User: The target is a response regulatory domain-containing protein from Flavobacteriia: MKSQVRFVLVDDDAINNMLSEILIEDEFPGVKIISFIDPEDAIEYLSSTDTTEENEKTFLFLDINMPLMTGWEFLERLEQNKIQMKDSFFIYMLSSSVNKDDVDKSAMNSNVVSFVEKPLNFEFLSQLSTTFSLK
The starting minibinder is: SETERILERLSPAESRAQMEILAGEILQLFRDIRKISPRGERRALVEEFAGYFAEVESAKQLYGVLKLAEEAYGRALPDWRRRQ

Folding the sequences together gives this model.
């Protein structure tokens, strides 16, 4: 049985979420995608006892620069709420601009796979597919 | 245009709702050309318009992007507007 995959997108800009969805849908036809413009809704969703199926891989694309709660504060909230980031959670920190602090923090956080500059592109998604054997 | 004037007058909540509708129309157009376009050509167009999406800040601007997308993708969808 193939592992199930879901993409969870958290970005206060609905247009960025929609653009990411079209790119992900094209690379991974039929994949489960859930998006949030309100990070509190995303935290509630991820805190649910029924959101993670056994052996499901979760790719969390998390925007850093959200005005009421940064992506870094979002991660702190997940840890404070004792949400288990199982070996099946793979977190990418997203930003429209590259700065050294965010890149360094992404590299130092053991829960974060990497920093990614927005917008997503097919080269990145293809590399992700290969790395995690998703096709 | 009258559409652009209407879009400029929206409240913040109305503007956000209208932008989501417009983005959905653009996404549907991308899905429609997926059915008939070579994968490489489709992906190049999607990435070109990703750049435009990254720059929009208003419903009026996104309406402009939709019009560009309709013009660009109309040539790839012969039955989309004219039943070619």
């Amino acid at each position: 049985m193939k592992s199930q995959v879901r993409f969870v997108l958290v970005d206060d800009d609905a247009i960025n979420n929609m653009l990411s969805e079209i790119l992900i849908e094209d690379e991974f036809p039929g994949v489960k995608i859930i998006s949030f413009i309100d990070p509190e809704d995303a935290i509630e969703y991820l805190s649910s006892t029924d959101t993670t199926e056994e052996n499901e891989k979760t790719f969390l694309f998390l925007d850093i620069n959200m005005p009421l709660m940064t992506g870094w504060e979002f991660l702190e909230r997940l840890e404070q709420n004792k949400i288990q980031m199982k070996d099946s959670f793979f977190i990418y920190m997203l930003s429209s601009s590259v700065n050294k602090d965010d890149v360094d923090k992404s590299a130092m956080n053991s829960n974060v796979v990497s920093f990614v500059e927005k917008p997503l592109n097919f080269e990145f998604l293809s590399q992700l597919s290969t790395t995690f054997s998703l096709k | 245009s009258e559409t652009e004037r209407i879009l400029e007058r929206l409240s913040p909540a109305e503007s956000r709702a209208q932008m989501e509708i417009l983005a959905g129309e653009i996404l549907q157009l991308f899905r429609d050309i997926r059915k008939i376009s070579p994968r490489g050509e489709r992906r190049a167009l999607v990435e070109e318009f990703a750049g435009y999406f990254a720059e929009v800040e208003s419903a009026k601007q996104l309406y402009g992007v939709l019009k560009l997308a309709e013009e660009a993708y109309g040539r790839a969808l012969p039955d989309w507007r004219r039943r070619q």
Where do they meet?

Model: Binder helices 2 and 3 cover a hydrophobic patch formed by target Ile15, Met18, Leu19, Ile22 and Phe122, beside the acidic Glu25, Asp26 and Glu27. All structures and binding changes here are computed, not measured, and reflect how a prediction model rates each mutant's interface.

User: What do E20W, L27D and F30L do to the binder?

Model: Glu20 touches target Ala14, Leu27 rests on target Met18 and Ile22, and Phe30 has no consistent partner. Predicted binding is much weaker. The model cannot place this mutant reliably; a charge against the hydrophobic patch may contribute.

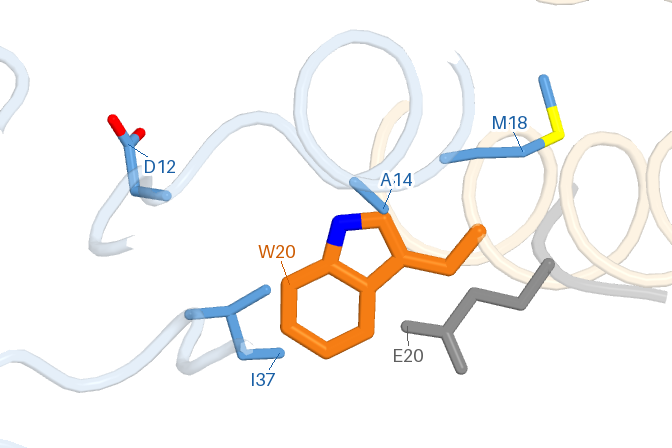
E20W near target Asp12, Ala14, Met18 and Ile37, with the old side chain gray, the new one orange and target residues blue. These views use one predicted model apiece and draw its polar contacts as dashes; a bond that most other predictions lack is treated as absent in the text.

User: And M19Y, R43M and L62I?

Model: Met19 contacts target Ile15, which Leu62 grazes. Arg43 forms salt bridges with target Asp26 and Glu27 and leans on Phe122. Computed binding goes down. No dependable pose emerges, possibly because methionine cannot form those bridges.

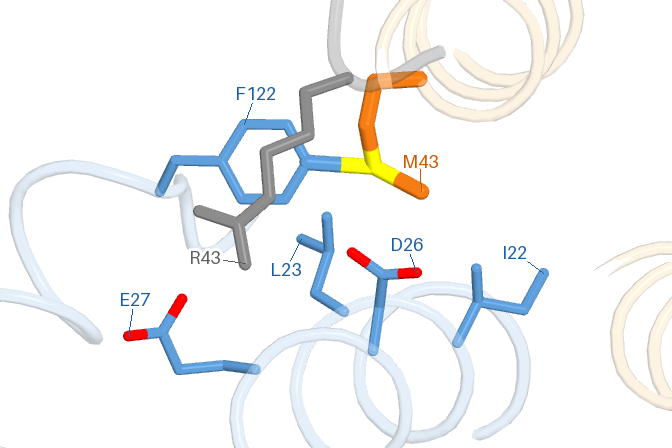
R43M beside target Asp26, Glu27 and Phe122.

User: What about L27I, R43L and E47M?

Model: Leu27 and Arg43 meet the hydrophobic and acidic patches respectively, while Glu47 touches target Asn121 and hydrogen-bonds to the Phe122 backbone. This mutant underperforms badly in silico. Its placement is uncertain, and the loss of polar anchors is a plausible cause.

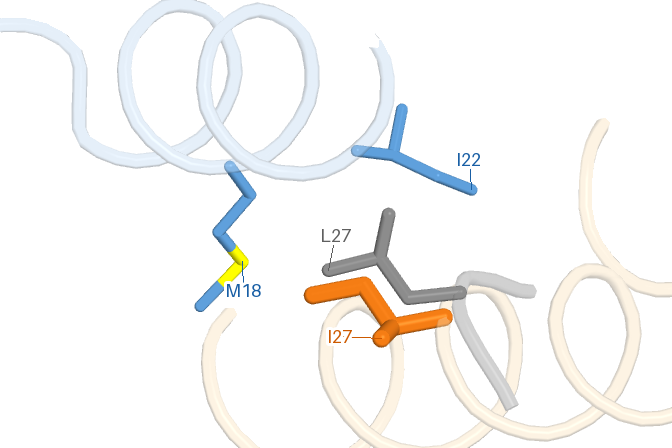
L27I, overlaid on the earlier pose, with target Met18 and Ile22.

User: E20D, A23L and L27Q?

Model: Glu20 meets target Ala14, Ala23 target Ile15, and Leu27 target Met18 and Ile22. Predicted binding is about the same, so the starting design remains the current lead. Asp20 loses its contact, Leu23 keeps target Ile15, and Gln27 keeps only target Met18. Phe30 now reaches target Met18 and Leu19, perhaps compensating.

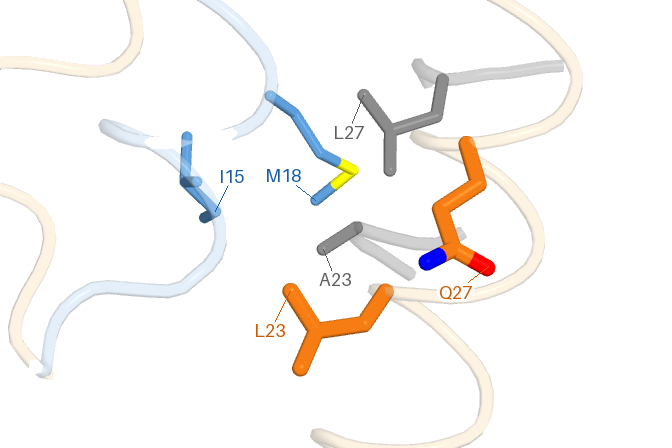
L27Q and A23L with target Ile15 and Met18, the old binder overlaid on the new pose.

User: R39W alone?

Model: Arg39 sits near the like-charged target Lys135. The mutant is far less likely to bind, by the model. It has no reliable pose, and the contacts don't explain why removing an apparent repulsion hurts.

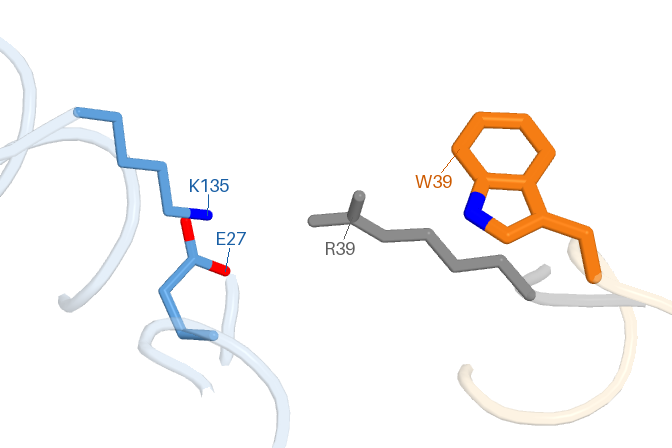
R39W, overlaid on the earlier pose, with target Glu27 and Lys135.

User: How about L27I, R42N and R43W?

Model: Leu27 lies on the hydrophobic patch, and both arginines pair with target Asp26. Computed binding drops sharply. The pose is unresolved, plausibly because two charges facing the acidic patch disappear together.

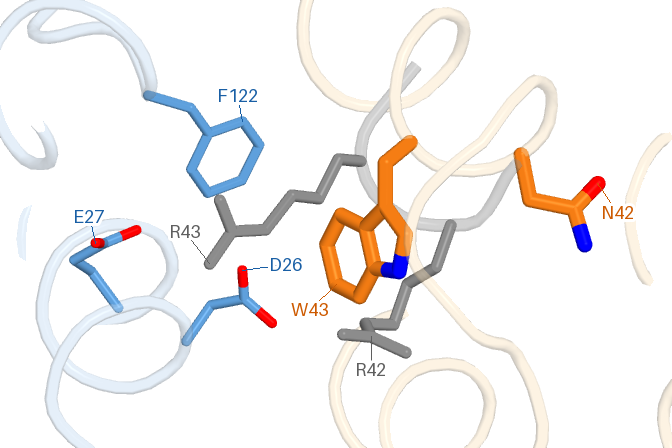
R43W and R42N near target Asp26, Glu27 and Phe122.

User: And R43Q by itself?

Model: Arg43 bridges target Asp26 and Glu27. Predicted binding is far weaker, with no trustworthy placement. Glutamine is polar but shorter and neutral, which suggests that arginine's charge and reach matter here.

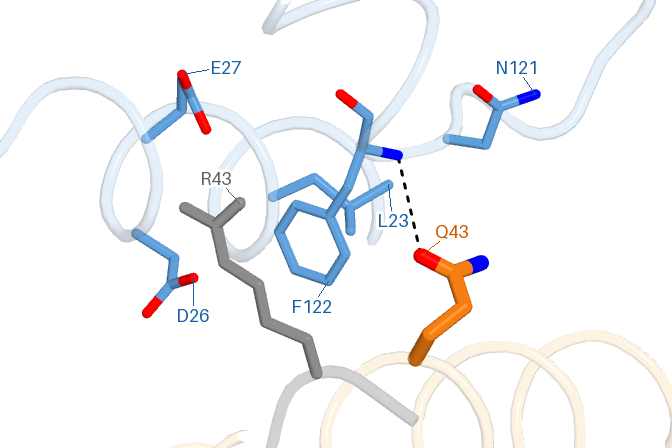
R43Q beside target Asp26, Glu27 and Phe122.

User: What does F30Y do?

Model: Phe30 makes no lasting contact in the starting design. Computed binding goes up, and this mutant becomes the current lead. Tyr30 lies against target Ile22 and Asp26 and hydrogen-bonds to the latter, so its hydroxyl probably helps at the border between the patches.

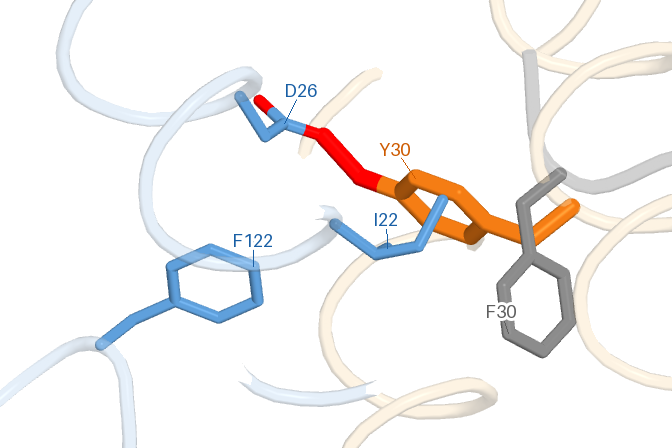
F30Y with target Ile22, Asp26 and Phe122.

User: R42Y and Q61E?

Model: Arg42 pairs with target Asp26, while Gln61 has no regular partner. The mutant outperforms the current lead in silico, and both changes carry forward. Tyr42 rests on target Ile22 and Asp26, and Glu61 stays unengaged. Tyr30 loses its hydrogen bond, but Arg39 gains one to the target Asp26 backbone, and binder Val46 and Phe49 add hydrophobic contacts. Broader packing may explain the gain, though neither change is tested alone.

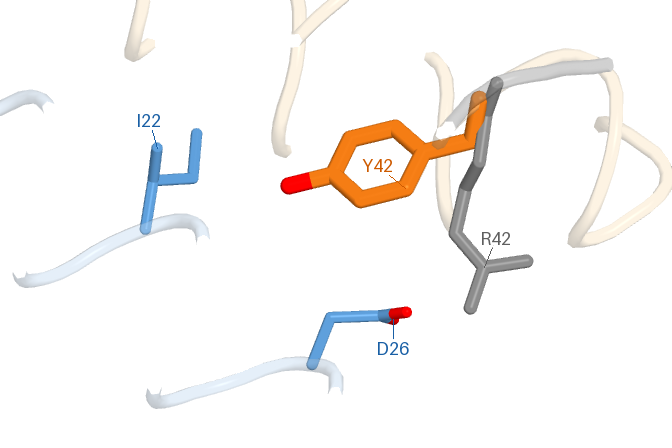
R42Y beside target Ile22 and Asp26.

User: What about R16H, E20Q and Y30F?

Model: Arg16 forms a salt bridge with target Asp13, Glu20 touches target Ala14 and Ile15, and Tyr30 now only grazes target Ile22. Predicted binding is much stronger, making this the current lead. His16 brushes target Asp12 and Ile37, Gln20 keeps target Ala14, and Phe30 settles on target Ile22. The hydroxyl may have become dispensable, and a neutral position 20 may suit the nearby target aspartates, but the three effects cannot be separated.

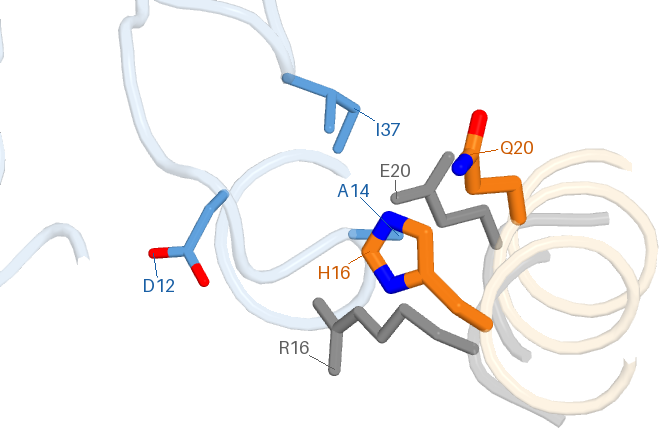
E20Q and R16H with target Asp12, Ala14 and Ile37, the old binder overlaid on the new pose.

User: A23Q, I26V and R43S?

Model: Ala23 touches target Ala14 and Met18, Ile26 also meets that methionine, and Arg43 retains both salt bridges. Computed binding falls steeply. Gln23 and Val26 still reach target Met18, but Ser43 keeps only target Phe122. The lost bridges are a likely cause, consistent with R43Q.

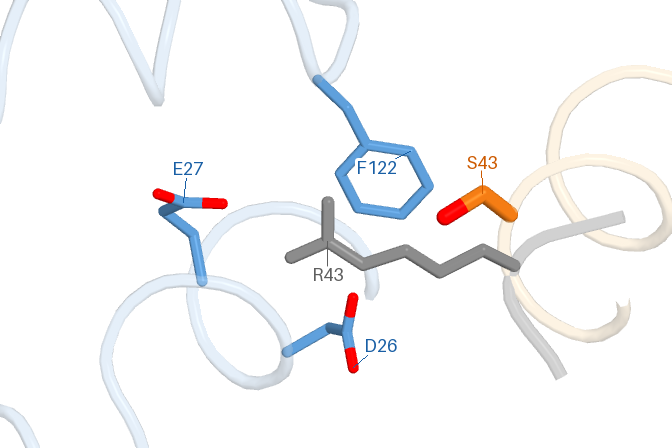
R43S near target Asp26, Glu27 and Phe122.

User: And L62F?

Model: Leu62 sits against target Ile15. By the model, this mutant is much less likely to bind. Phe62 keeps that contact while binder Val56 loses it, so the larger ring may crowd its neighbour out.

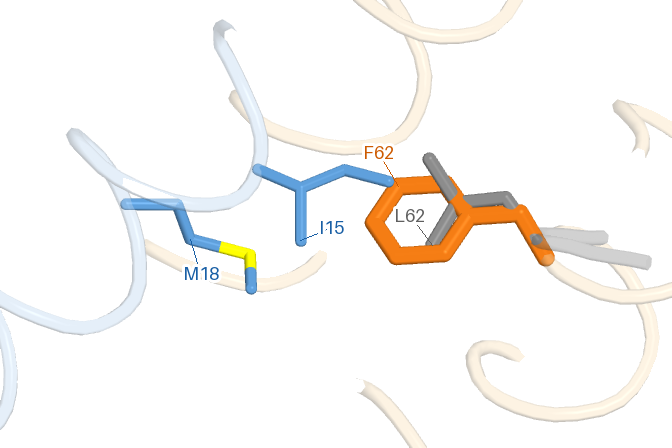
L62F with target Ile15 and Met18.

User: What happens with F30D and R31M?

Model: Phe30 covers target Ile22, and Arg31 pairs with target Glu21 and Glu25. Predicted binding is far weaker. The binder adopts a different pose, with Asp30 near target Ile15 and the like-charged Asp13, and Met31 skimming target Ser96. Losing both the ring and the salt bridges probably undermines the earlier arrangement.

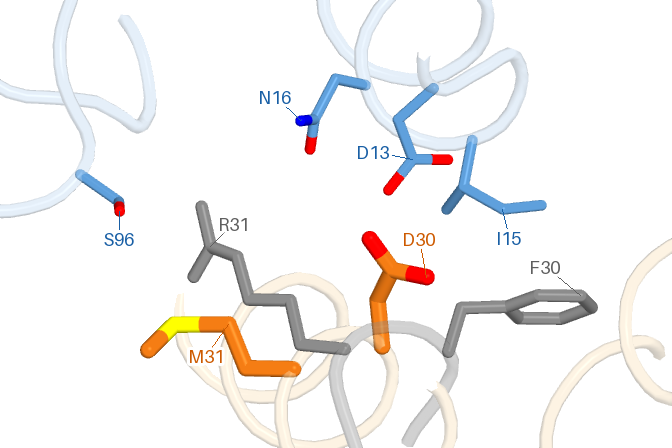
F30D and R31M with target Asp13, Ile15 and Ser96, the old binder overlaid on the new pose.

User: A23G, L27A and F53W?

Model: Ala23 contacts target Ala14 and Met18, Leu27 target Glu21 and Ile22, and Phe53 target Ile15, Met18 and Leu19. In silico, the mutant underperforms by a wide margin. Trp53 hydrogen-bonds to target Asp13, but the binder shifts and Arg31 loses target Glu25. Shrinking two side chains while enlarging another may spoil the fit, and glycine tends to destabilize helices.

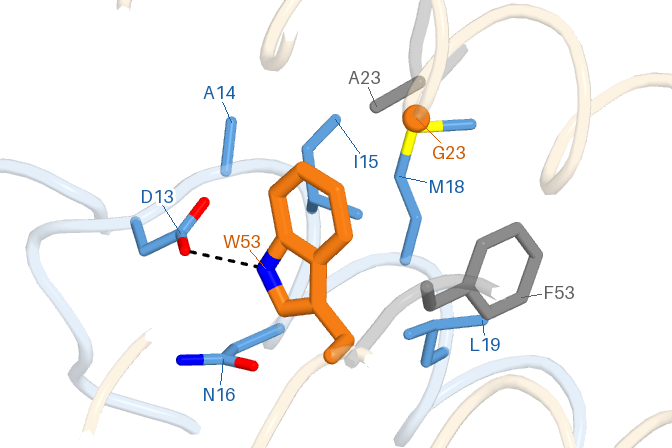
F53W and A23G near target Asp13, Ile15, Met18 and Leu19.

User: How about M19Y, Y42R and L62F?

Model: Met19 and Leu62 touch target Ile15, and Tyr42 lies on target Asp26. Computed binding goes down substantially. Tyr19 hydrogen-bonds to the target Ile15 backbone and Arg42 regains its salt bridge, but Phe62 hardly reaches the target, and Gln20 and Ala23 leave target Ala14. L62F hurts the prediction alone, so it probably contributes.

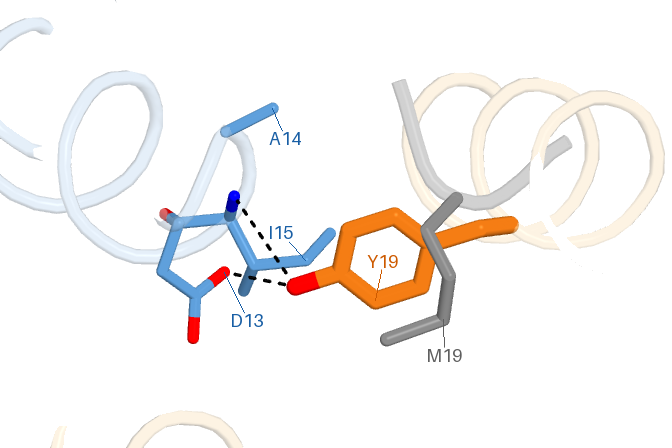
M19Y beside target Asp13, Ala14 and Ile15.

User: And F30I?

Model: Phe30 rests on target Ile22. Predicted binding is much weaker. Ile30 finds no stable partner, and the binder slides, losing contacts with target Ala14. The shorter, branched side chain apparently cannot match the ring's reach.

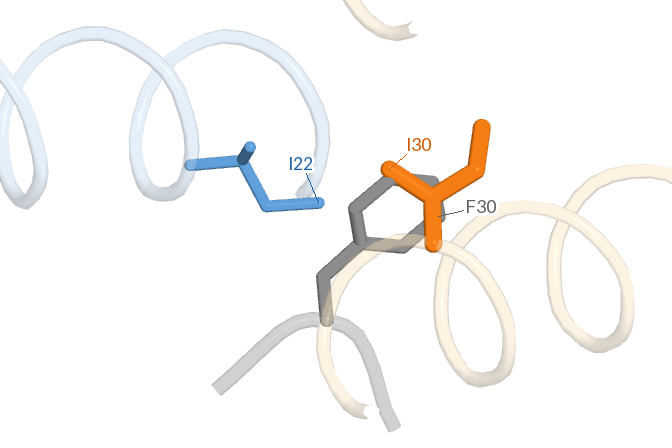
F30I with target Ile22.

User: Which design comes out best overall?

Model: The one carrying R16H, E20Q, R42Y and Q61E, with position 30 back to phenylalanine. Its predicted binding is far stronger than the starting design's, and its interface is modelled confidently.

Its sequence is: SETERILERLSPAESHAQMQILAGEILQLFRDIRKISPRGEYRALVEEFAGYFAEVESAKELYGVLKLAEEAYGRALPDWRRRQ

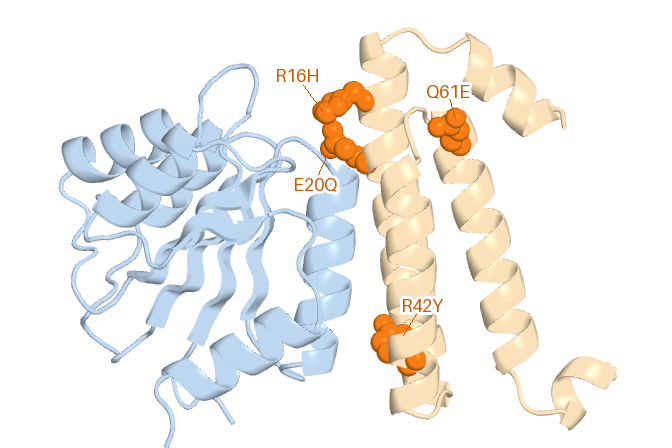
The final complex, with the target pale blue, the binder pale orange and side chains that differ from the start as orange spheres.

User: So what does this target want from a binder?

Model: The predictions favor a hydrophobic face bordered by positive charge. Binder Met19, Ala23, Ile26, Leu27, Val46, Ala50, Phe53, Val56 and Leu62 cover the patch running from target Ile15 to Phe122. Position 30 does best with an aromatic ring against target Ile22. Binder arginines 31, 34, 39 and 43 engage target Glu21, Glu25, Asp26 and Glu27, with single changes supporting Arg39 and Arg43 most directly. His16, Gln20, Tyr42 and Glu61 are favored too, though only as parts of combined changes.

The predictions disfavor neutral replacements for Arg43, tryptophan at 39, isoleucine at 30 and phenylalanine at 62. Mutants putting aspartate at 27 or 30 also fare poorly, although other changes accompany it.